User: The target is an XRE-family helix-turn-helix transcriptional regulator from Micrococcales: MNETVTLKINGPTVRVIRERTGMSLTDLAARTGADKGTISRIETGQRRSSIMMLRRIAYALSVPLEAISYPVMVTKK

The starting binder is a nanobody: QLQLVESGGGLVQAGGSMRLSCAASRNSIFSYMGWHRQAPGKQRELVAKIFAGRTSYADSVKGRFTISRDNTKNTVYLQMNSLKVEDTAVYYCAALDIDDQRTYWGQGTQVTVSS

The predicted pose of the binder on its target:
């Protein structure tokens, strides 16, 4: 089977949840071990997130993975 | 080994109904469960999915098909009503295990809609 379903980060939703909890980009970066620019580019969709970074962001925001991700079907070559 | 097993397919007349089931061989936590289908000579396409407690459907089946999930049994269902000949395909169950992030596929069940 060449098809897989994987989770992709929903950057805009990360931003909404972070801002609603009063957390700065600097705070989220510190909690996830990323730099501020990386978090900013993830939130704007300019950078992909690894599954590990997705998990770290979900934990830092106190939400389940599903709240900040969406499923995408991809074909492996 | 984790396996997904589809059941419920077969032959049905156009306008009829059919219910597909997909059961996981072990209890796992799935972040995604869905139904896909593949007609001869066509690419596999999404039919219906459940993600984050929300359902989503392909435009071609909206209003006719309903996906549901039994949270305690790791079982997903597809209720198919008002079936059309165009719904003829092999239907596959897919699940994404939250822990290993691997996609699991069933072996498929044939649905044939005759006029």
């Amino acid at each position: 089977m060449n098809e897989t379903v994987t989770l992709k980060i929903n950057g805009p939703t990360v931003r909404v949840i972070r801002e609603r909890t009063g957390m700065s980009l600097t705070d989220l970066a510190a909690r996830t071990g990323a730099d501020k620019g990386t978090i900013s580019r993830i939130e704007t969709g300019q950078r992909r997130s690894s599954i590990m970074m997705l998990r770290r962001i979900a934990y830092a925001l106190s939400v389940p993975l599903e709240a900040i991700s969406y499923p995408v079907m991809v074909t492996k070559k | 080994q984790l396996q997904l097993v589809e059941s419920g397919g077969g032959l049905v007349q156009a306008g009829g109904s059919m219910r597909l089931s997909c059961a996981a061989s072990r209890n796992s936590i799935f972040s995604y469960m869905g139904w896909h289908r593949q007609a001869p000579g066509k690419q596999r396409e999404l039919v219906a999915k459940i993600f984050a407690g929300r359902t989503s459907y392909a435009d071609s089946v909206k209003g006719r098909f309903t996906i549901s999930r039994d949270n305690t049994k790791n079982t997903v269902y597809l209720q198919m009503n008002s079936l059309k000949v165009e719904d003829t395909a092999v239907y596959y169950c897919a699940a994404l295990d939250i822990d290993d992030q691997r996609t699991y596929w069933g072996q498929g069940t044939q649905v044939t809609v005759s006029s």

Where do they meet?

Model: The target offers strand residues E3 to L7, S69 to P71 and M73, and helical residues I51, M52, R55, L65 and E66. Numbering is sequential along each chain, not by an antibody scheme. All structures and outcomes here are computed predictions rather than measurements.

User: In CDR3, T103 rests against target T4 and V5 and hydrogen-bonds to the V5 backbone. What does T103F do to engagement?

Model: Engagement is predicted to be far weaker, with no reliable binding pose. A phenyl ring lacks threonine's hydroxyl and may crowd the target strand.

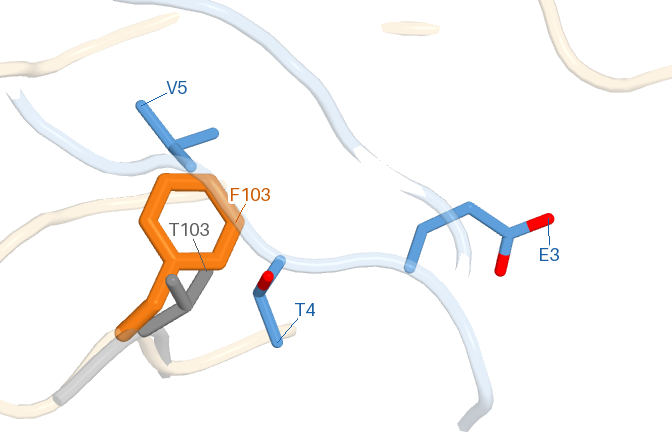
T103F overlaid on the earlier pose near target E3, T4 and V5, with the old side chain gray, the new orange and the target blue. Dashes in these pictures mark polar contacts in a single prediction; a bond that most other predictions lack is treated as absent in the text.

User: CDR3's L96 touches target V5 and L7. In which direction does L96V+T103K shift affinity?

Model: Downward; predicted affinity drops steeply, and the placement is uncertain. Valine may fall short of the strand, or lysine may be too long beside it; the pair cannot separate these effects.

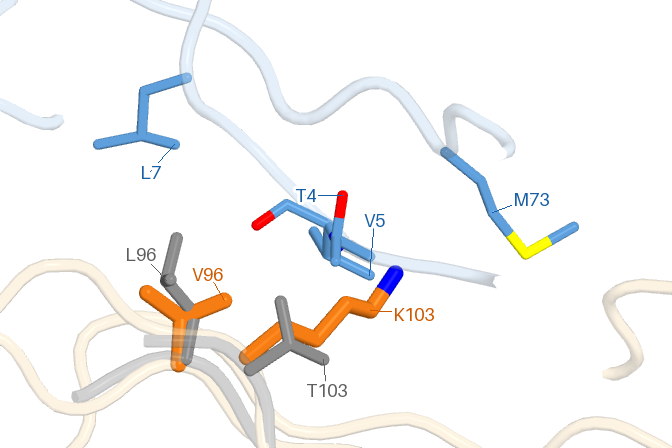
L96V+T103K overlaid on the earlier pose near target T4, V5, L7 and M73.

User: CDR2's F51 nestles among target L7, E66, S69, Y70 and P71, while CDR3's Q101 touches target I51. Would F51E+Q101F tighten or loosen the grip?

Model: Loosen it greatly, by prediction, leaving no dependable pose. Putting a negative charge in a largely nonpolar patch beside target E66 is a plausible cause, though Q101F may contribute.

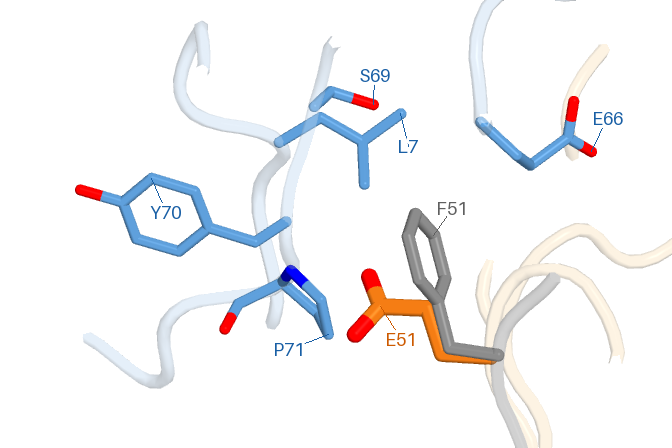
F51E overlaid on the earlier pose near target L7, E66, Y70 and P71.

User: CDR1's S31 lies against target E66. True or false: S31T+T103I would outperform the reference, our best design so far.

Model: False, it is predicted to fall far behind, with no settled pose. Isoleucine keeps threonine's branching but replaces the hydroxyl with nonpolar bulk, which may suit the strand poorly. S31T could also matter.

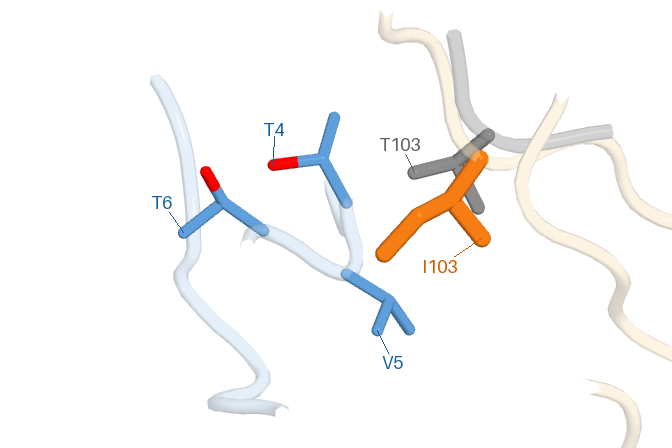
T103I overlaid on the earlier pose near target T4, V5 and T6.

User: Which way does affinity move with T103S, beside target T4 and V5?

Model: Nowhere much; predicted affinity stays put. Serine keeps threonine's contacts and adds a hydrogen bond to target T4, while binder D99 loses its backbone bond to target R55. A small hydroxyl-bearing residue seems sufficient. The reference keeps T103.

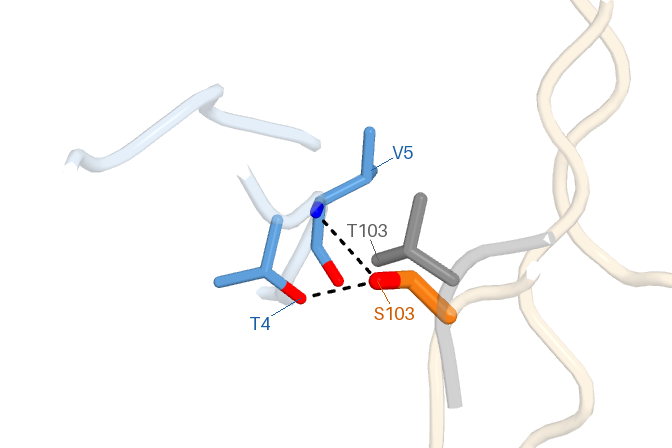
T103S with target T4 and V5.

User: Would T103Q, at that same strand contact, strengthen the grip?

Model: No, the modelled grip is much weaker, and no trustworthy pose emerges. Glutamine can hydrogen-bond, so polarity alone appears insufficient; length probably matters too.

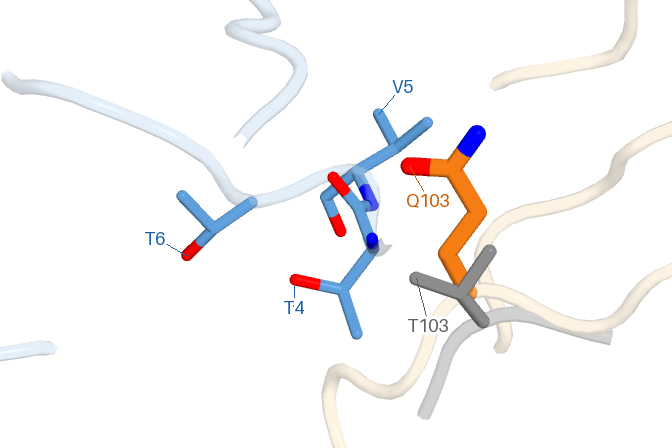
T103Q overlaid on the earlier pose near target T4, V5 and T6.

User: Q101 touches only target I51. Predict the consequence of Q101D for engagement.

Model: Essentially no change is expected, so Q101 stays. Aspartate still meets target I51, although binder D99's backbone bond to target R55 disappears. Glutamine's amide apparently contributes little.

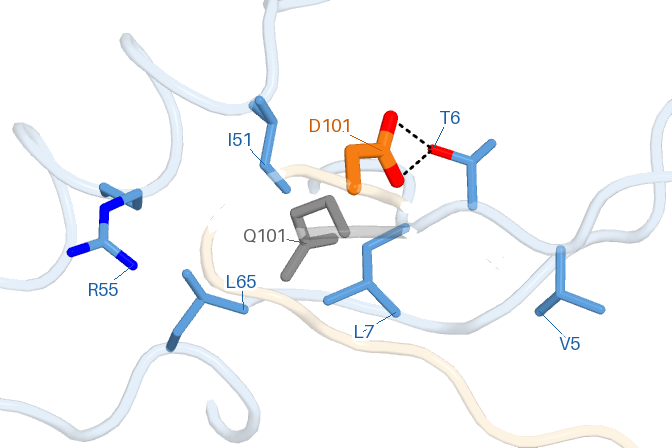
Q101D with target L7, I51, R55 and L65.

User: CDR1's Y32 contacts target V5 and P71, and CDR3's D99 bonds through its backbone to target R55. Predict how Y32W+D99Y shifts affinity.

Model: Sharply downward in the prediction, without a credible pose. Tryptophan may be too large for tyrosine's space, but neither mutation is isolated here.

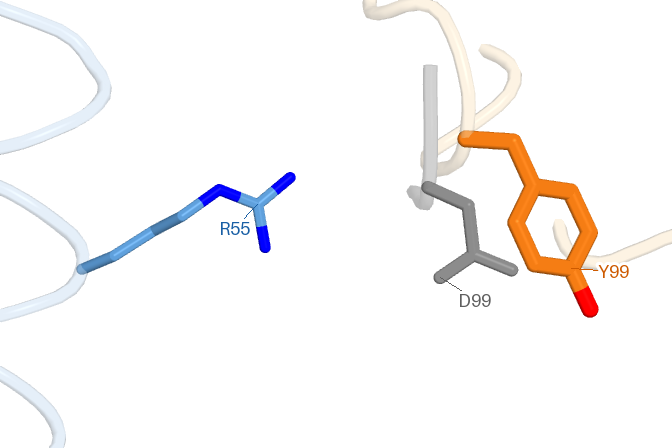
D99Y overlaid on the earlier pose near target R55.

User: Would Y32D, replacing the ring against target V5 and P71, tighten or loosen the grip?

Model: Loosen it; the predicted loss is large and the pose unresolved. A short, charged side chain is probably a poor cover for those nonpolar residues.

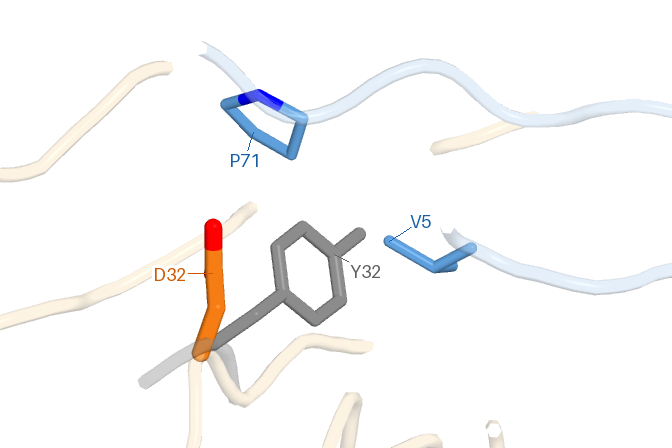
Y32D overlaid on the earlier pose near target V5 and P71.

User: CDR3's I98 makes a backbone hydrogen bond to target R55. True or false: I98K would outperform the reference.

Model: True, it is predicted to bind better and becomes the reference. Lysine keeps that bond and forms a salt bridge with target E66, which also gains a hydrogen bond from binder S31. Giving that acidic residue polar partners probably helps.

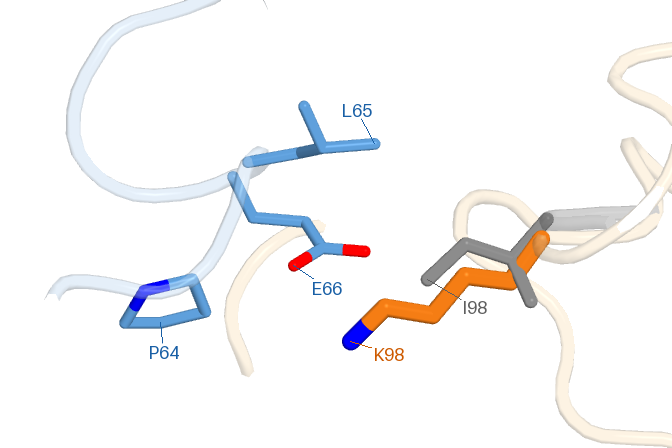
I98K with target P64, L65 and E66.

User: D99's backbone also bonds to target R55. Which way does affinity move with D99Q?

Model: Upward, as computed, so the reference now carries I98K+D99Q. The backbone bond persists, and the unchanged contacts do not explain the gain.

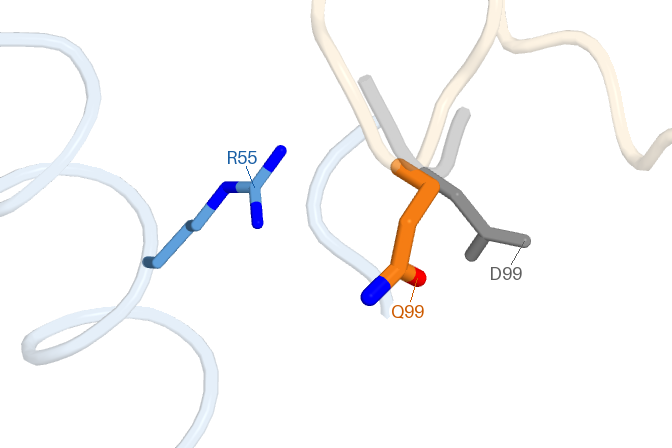
D99Q with target R55.

User: Would F51W, in the patch of target L7, E66 and S69 to P71, strengthen the grip?

Model: No, it greatly weakens the predicted grip. Tryptophan touches the same residues, but binder S31 loses its bond to target E66, and binder T103 its packing against target T4. The larger ring may nudge the binder out of alignment.

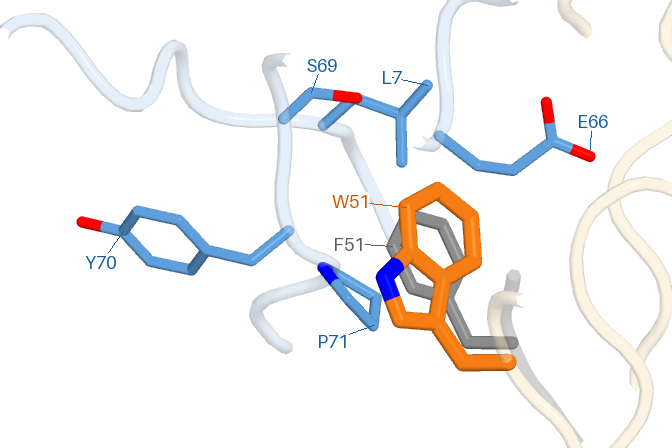
F51W with target L7, E66, S69, Y70 and P71.

User: K98 pairs with target E66 and bonds to target R55, while Q101 touches target I51. What does K98N+Q101L do to engagement?

Model: Stronger engagement is predicted, and both mutations join the reference. Asparagine gives up the salt bridge but keeps the backbone bond, and leucine reaches target I51, M52 and R55. Framework W105 trades a hydrogen bond to target E3 for one to target T4. Broader packing on the helix plausibly drives the gain, though neither mutation can be credited alone.

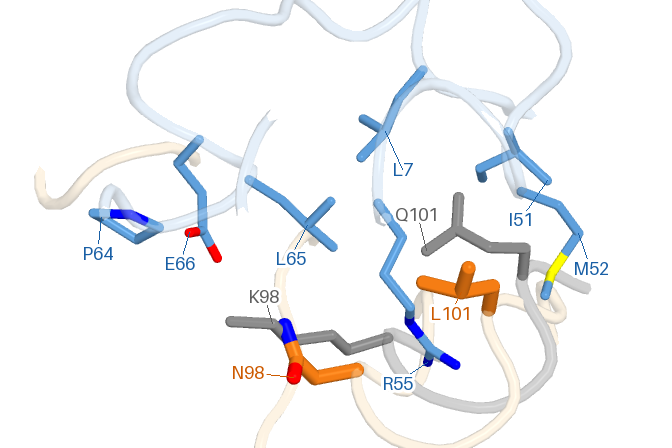
K98N+Q101L with target I51, M52, R55 and E66.

User: L101 now covers target I51, M52 and R55. In which direction does L101D shift affinity?

Model: Downward, by a wide predicted margin. Aspartate reaches only target I51, and binder S31, Q99 and W105 each lose a hydrogen bond. Aspartate's earlier tie with glutamine probably means that neither supplies leucine's nonpolar packing.

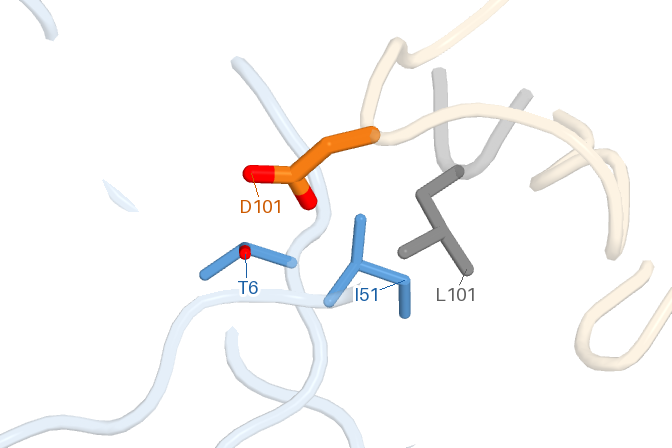
L101D near target T6 and I51, with the previous binder overlaid on the new pose.

User: S31 touches and hydrogen-bonds to target E66. Would S31F tighten or loosen the grip?

Model: Loosen it, according to the prediction. Phenylalanine spreads over target L7, L65 and E66 but loses the hydrogen bond, and the extra packing apparently does not compensate.

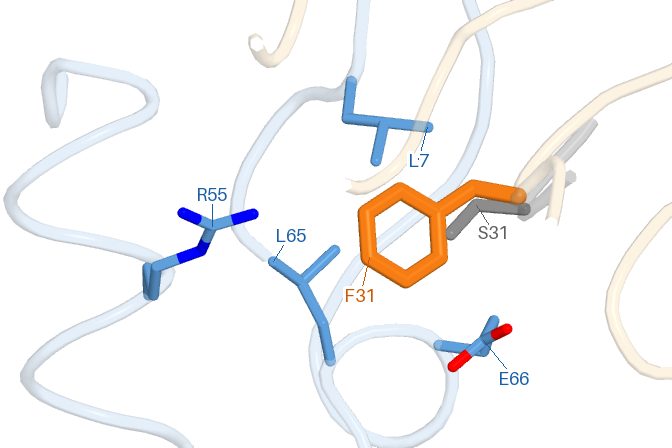
S31F with target L7, R55, L65 and E66.

User: True or false: L101F, replacing the leucine on target I51, M52 and R55, would outperform the reference.

Model: False, this candidate is expected to bind far worse. The ring exchanges target M52 for L65, and binder N98 and Q99 both lose their backbone bonds to target R55. Its bulk may displace the loop.

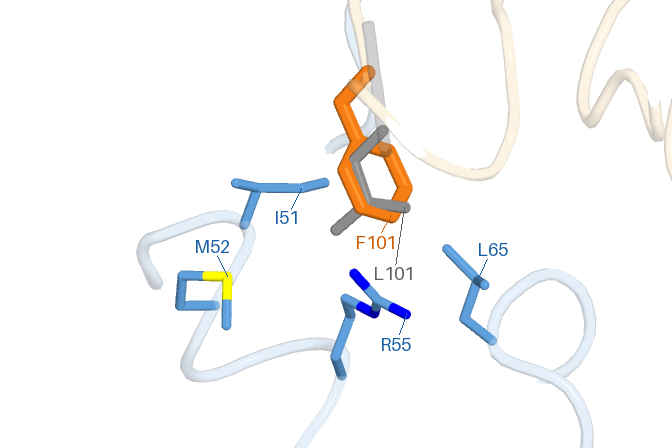
L101F with target I51, M52, R55 and L65.

User: CDR3's D100 only grazes target R55, next to L101 on the helix. Which way does affinity move with D100Q+L101M?

Model: Downward, as modelled. Q100 makes no lasting contact, while methionine meets target L7 and I51 but leaves M52 and R55. A flexible chain may fit less snugly than leucine, though D100Q could share responsibility.

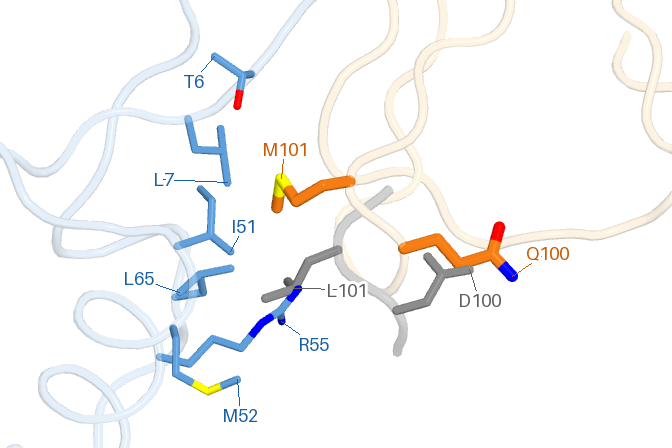
D100Q+L101M with target L7, I51, M52 and R55.

User: Would L101W, at the same three-residue helical contact, strengthen the grip?

Model: No, predicted binding weakens. Tryptophan touches target I51, R55 and L65, but misses M52 and costs both backbone bonds to R55. Rings seem to distort this loop, although the contacts do not clearly explain why tryptophan loses less than phenylalanine.

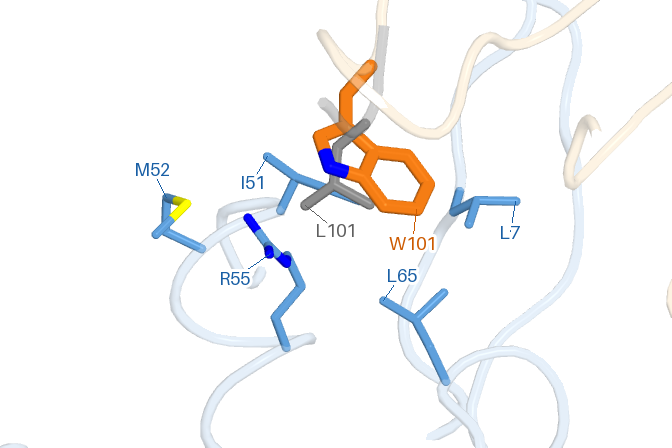
L101W with target I51, M52, R55 and L65.

User: F51 occupies the patch around target Y70, and L101 lies on target I51, M52 and R55. Predict the consequence of F51W+L101Q.

Model: Much weaker engagement is expected. Tryptophan keeps phenylalanine's partners, glutamine retreats to target I51 alone, and binder S31 loses its bond to target E66. F51W is unfavorable by itself in an earlier reference, and reduced helix packing probably adds to the cost.

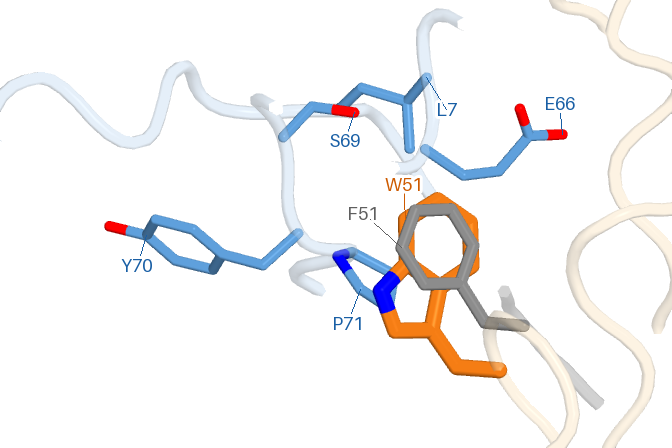
F51W with target L7, E66, S69, Y70 and P71.

User: Which candidate ranks best overall?

Model: The one carrying I98N+D99Q+Q101L, which has a confidently modelled interface and is predicted to bind far better than the start: QLQLVESGGGLVQAGGSMRLSCAASRNSIFSYMGWHRQAPGKQRELVAKIFAGRTSYADSVKGRFTISRDNTKNTVYLQMNSLKVEDTAVYYCAALDNQDLRTYWGQGTQVTVSS

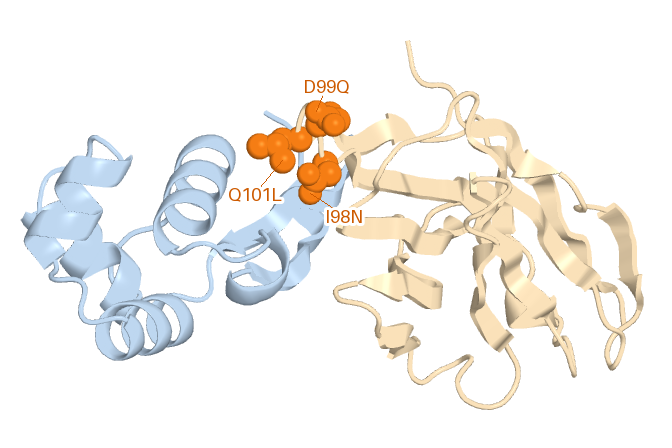
The final complex, with the target pale blue, the binder pale orange and the I98N+D99Q+Q101L side chains as orange spheres.

User: What does this target want from a binder?

Model: Along the target's strands, the predictions favor a small hydroxyl-bearing residue, threonine or serine, at binder position 103, phenylalanine at 51 and tyrosine at 32. Binder L96 and W105 add packing there.

On the helical side, they favor leucine at binder position 101, spanning target I51, M52 and R55, and serine at 31 to hydrogen-bond with target E66. The best candidate has neutral polar side chains at binder positions 98 and 99, whose backbones hold target R55.

They disfavor larger residues at binder position 103, tryptophan at 51, aspartate at 32, phenylalanine at 31, and aspartate or aromatic rings in place of L101. Throughout, the predictions favor a close fit that preserves nearby hydrogen bonds over added bulk.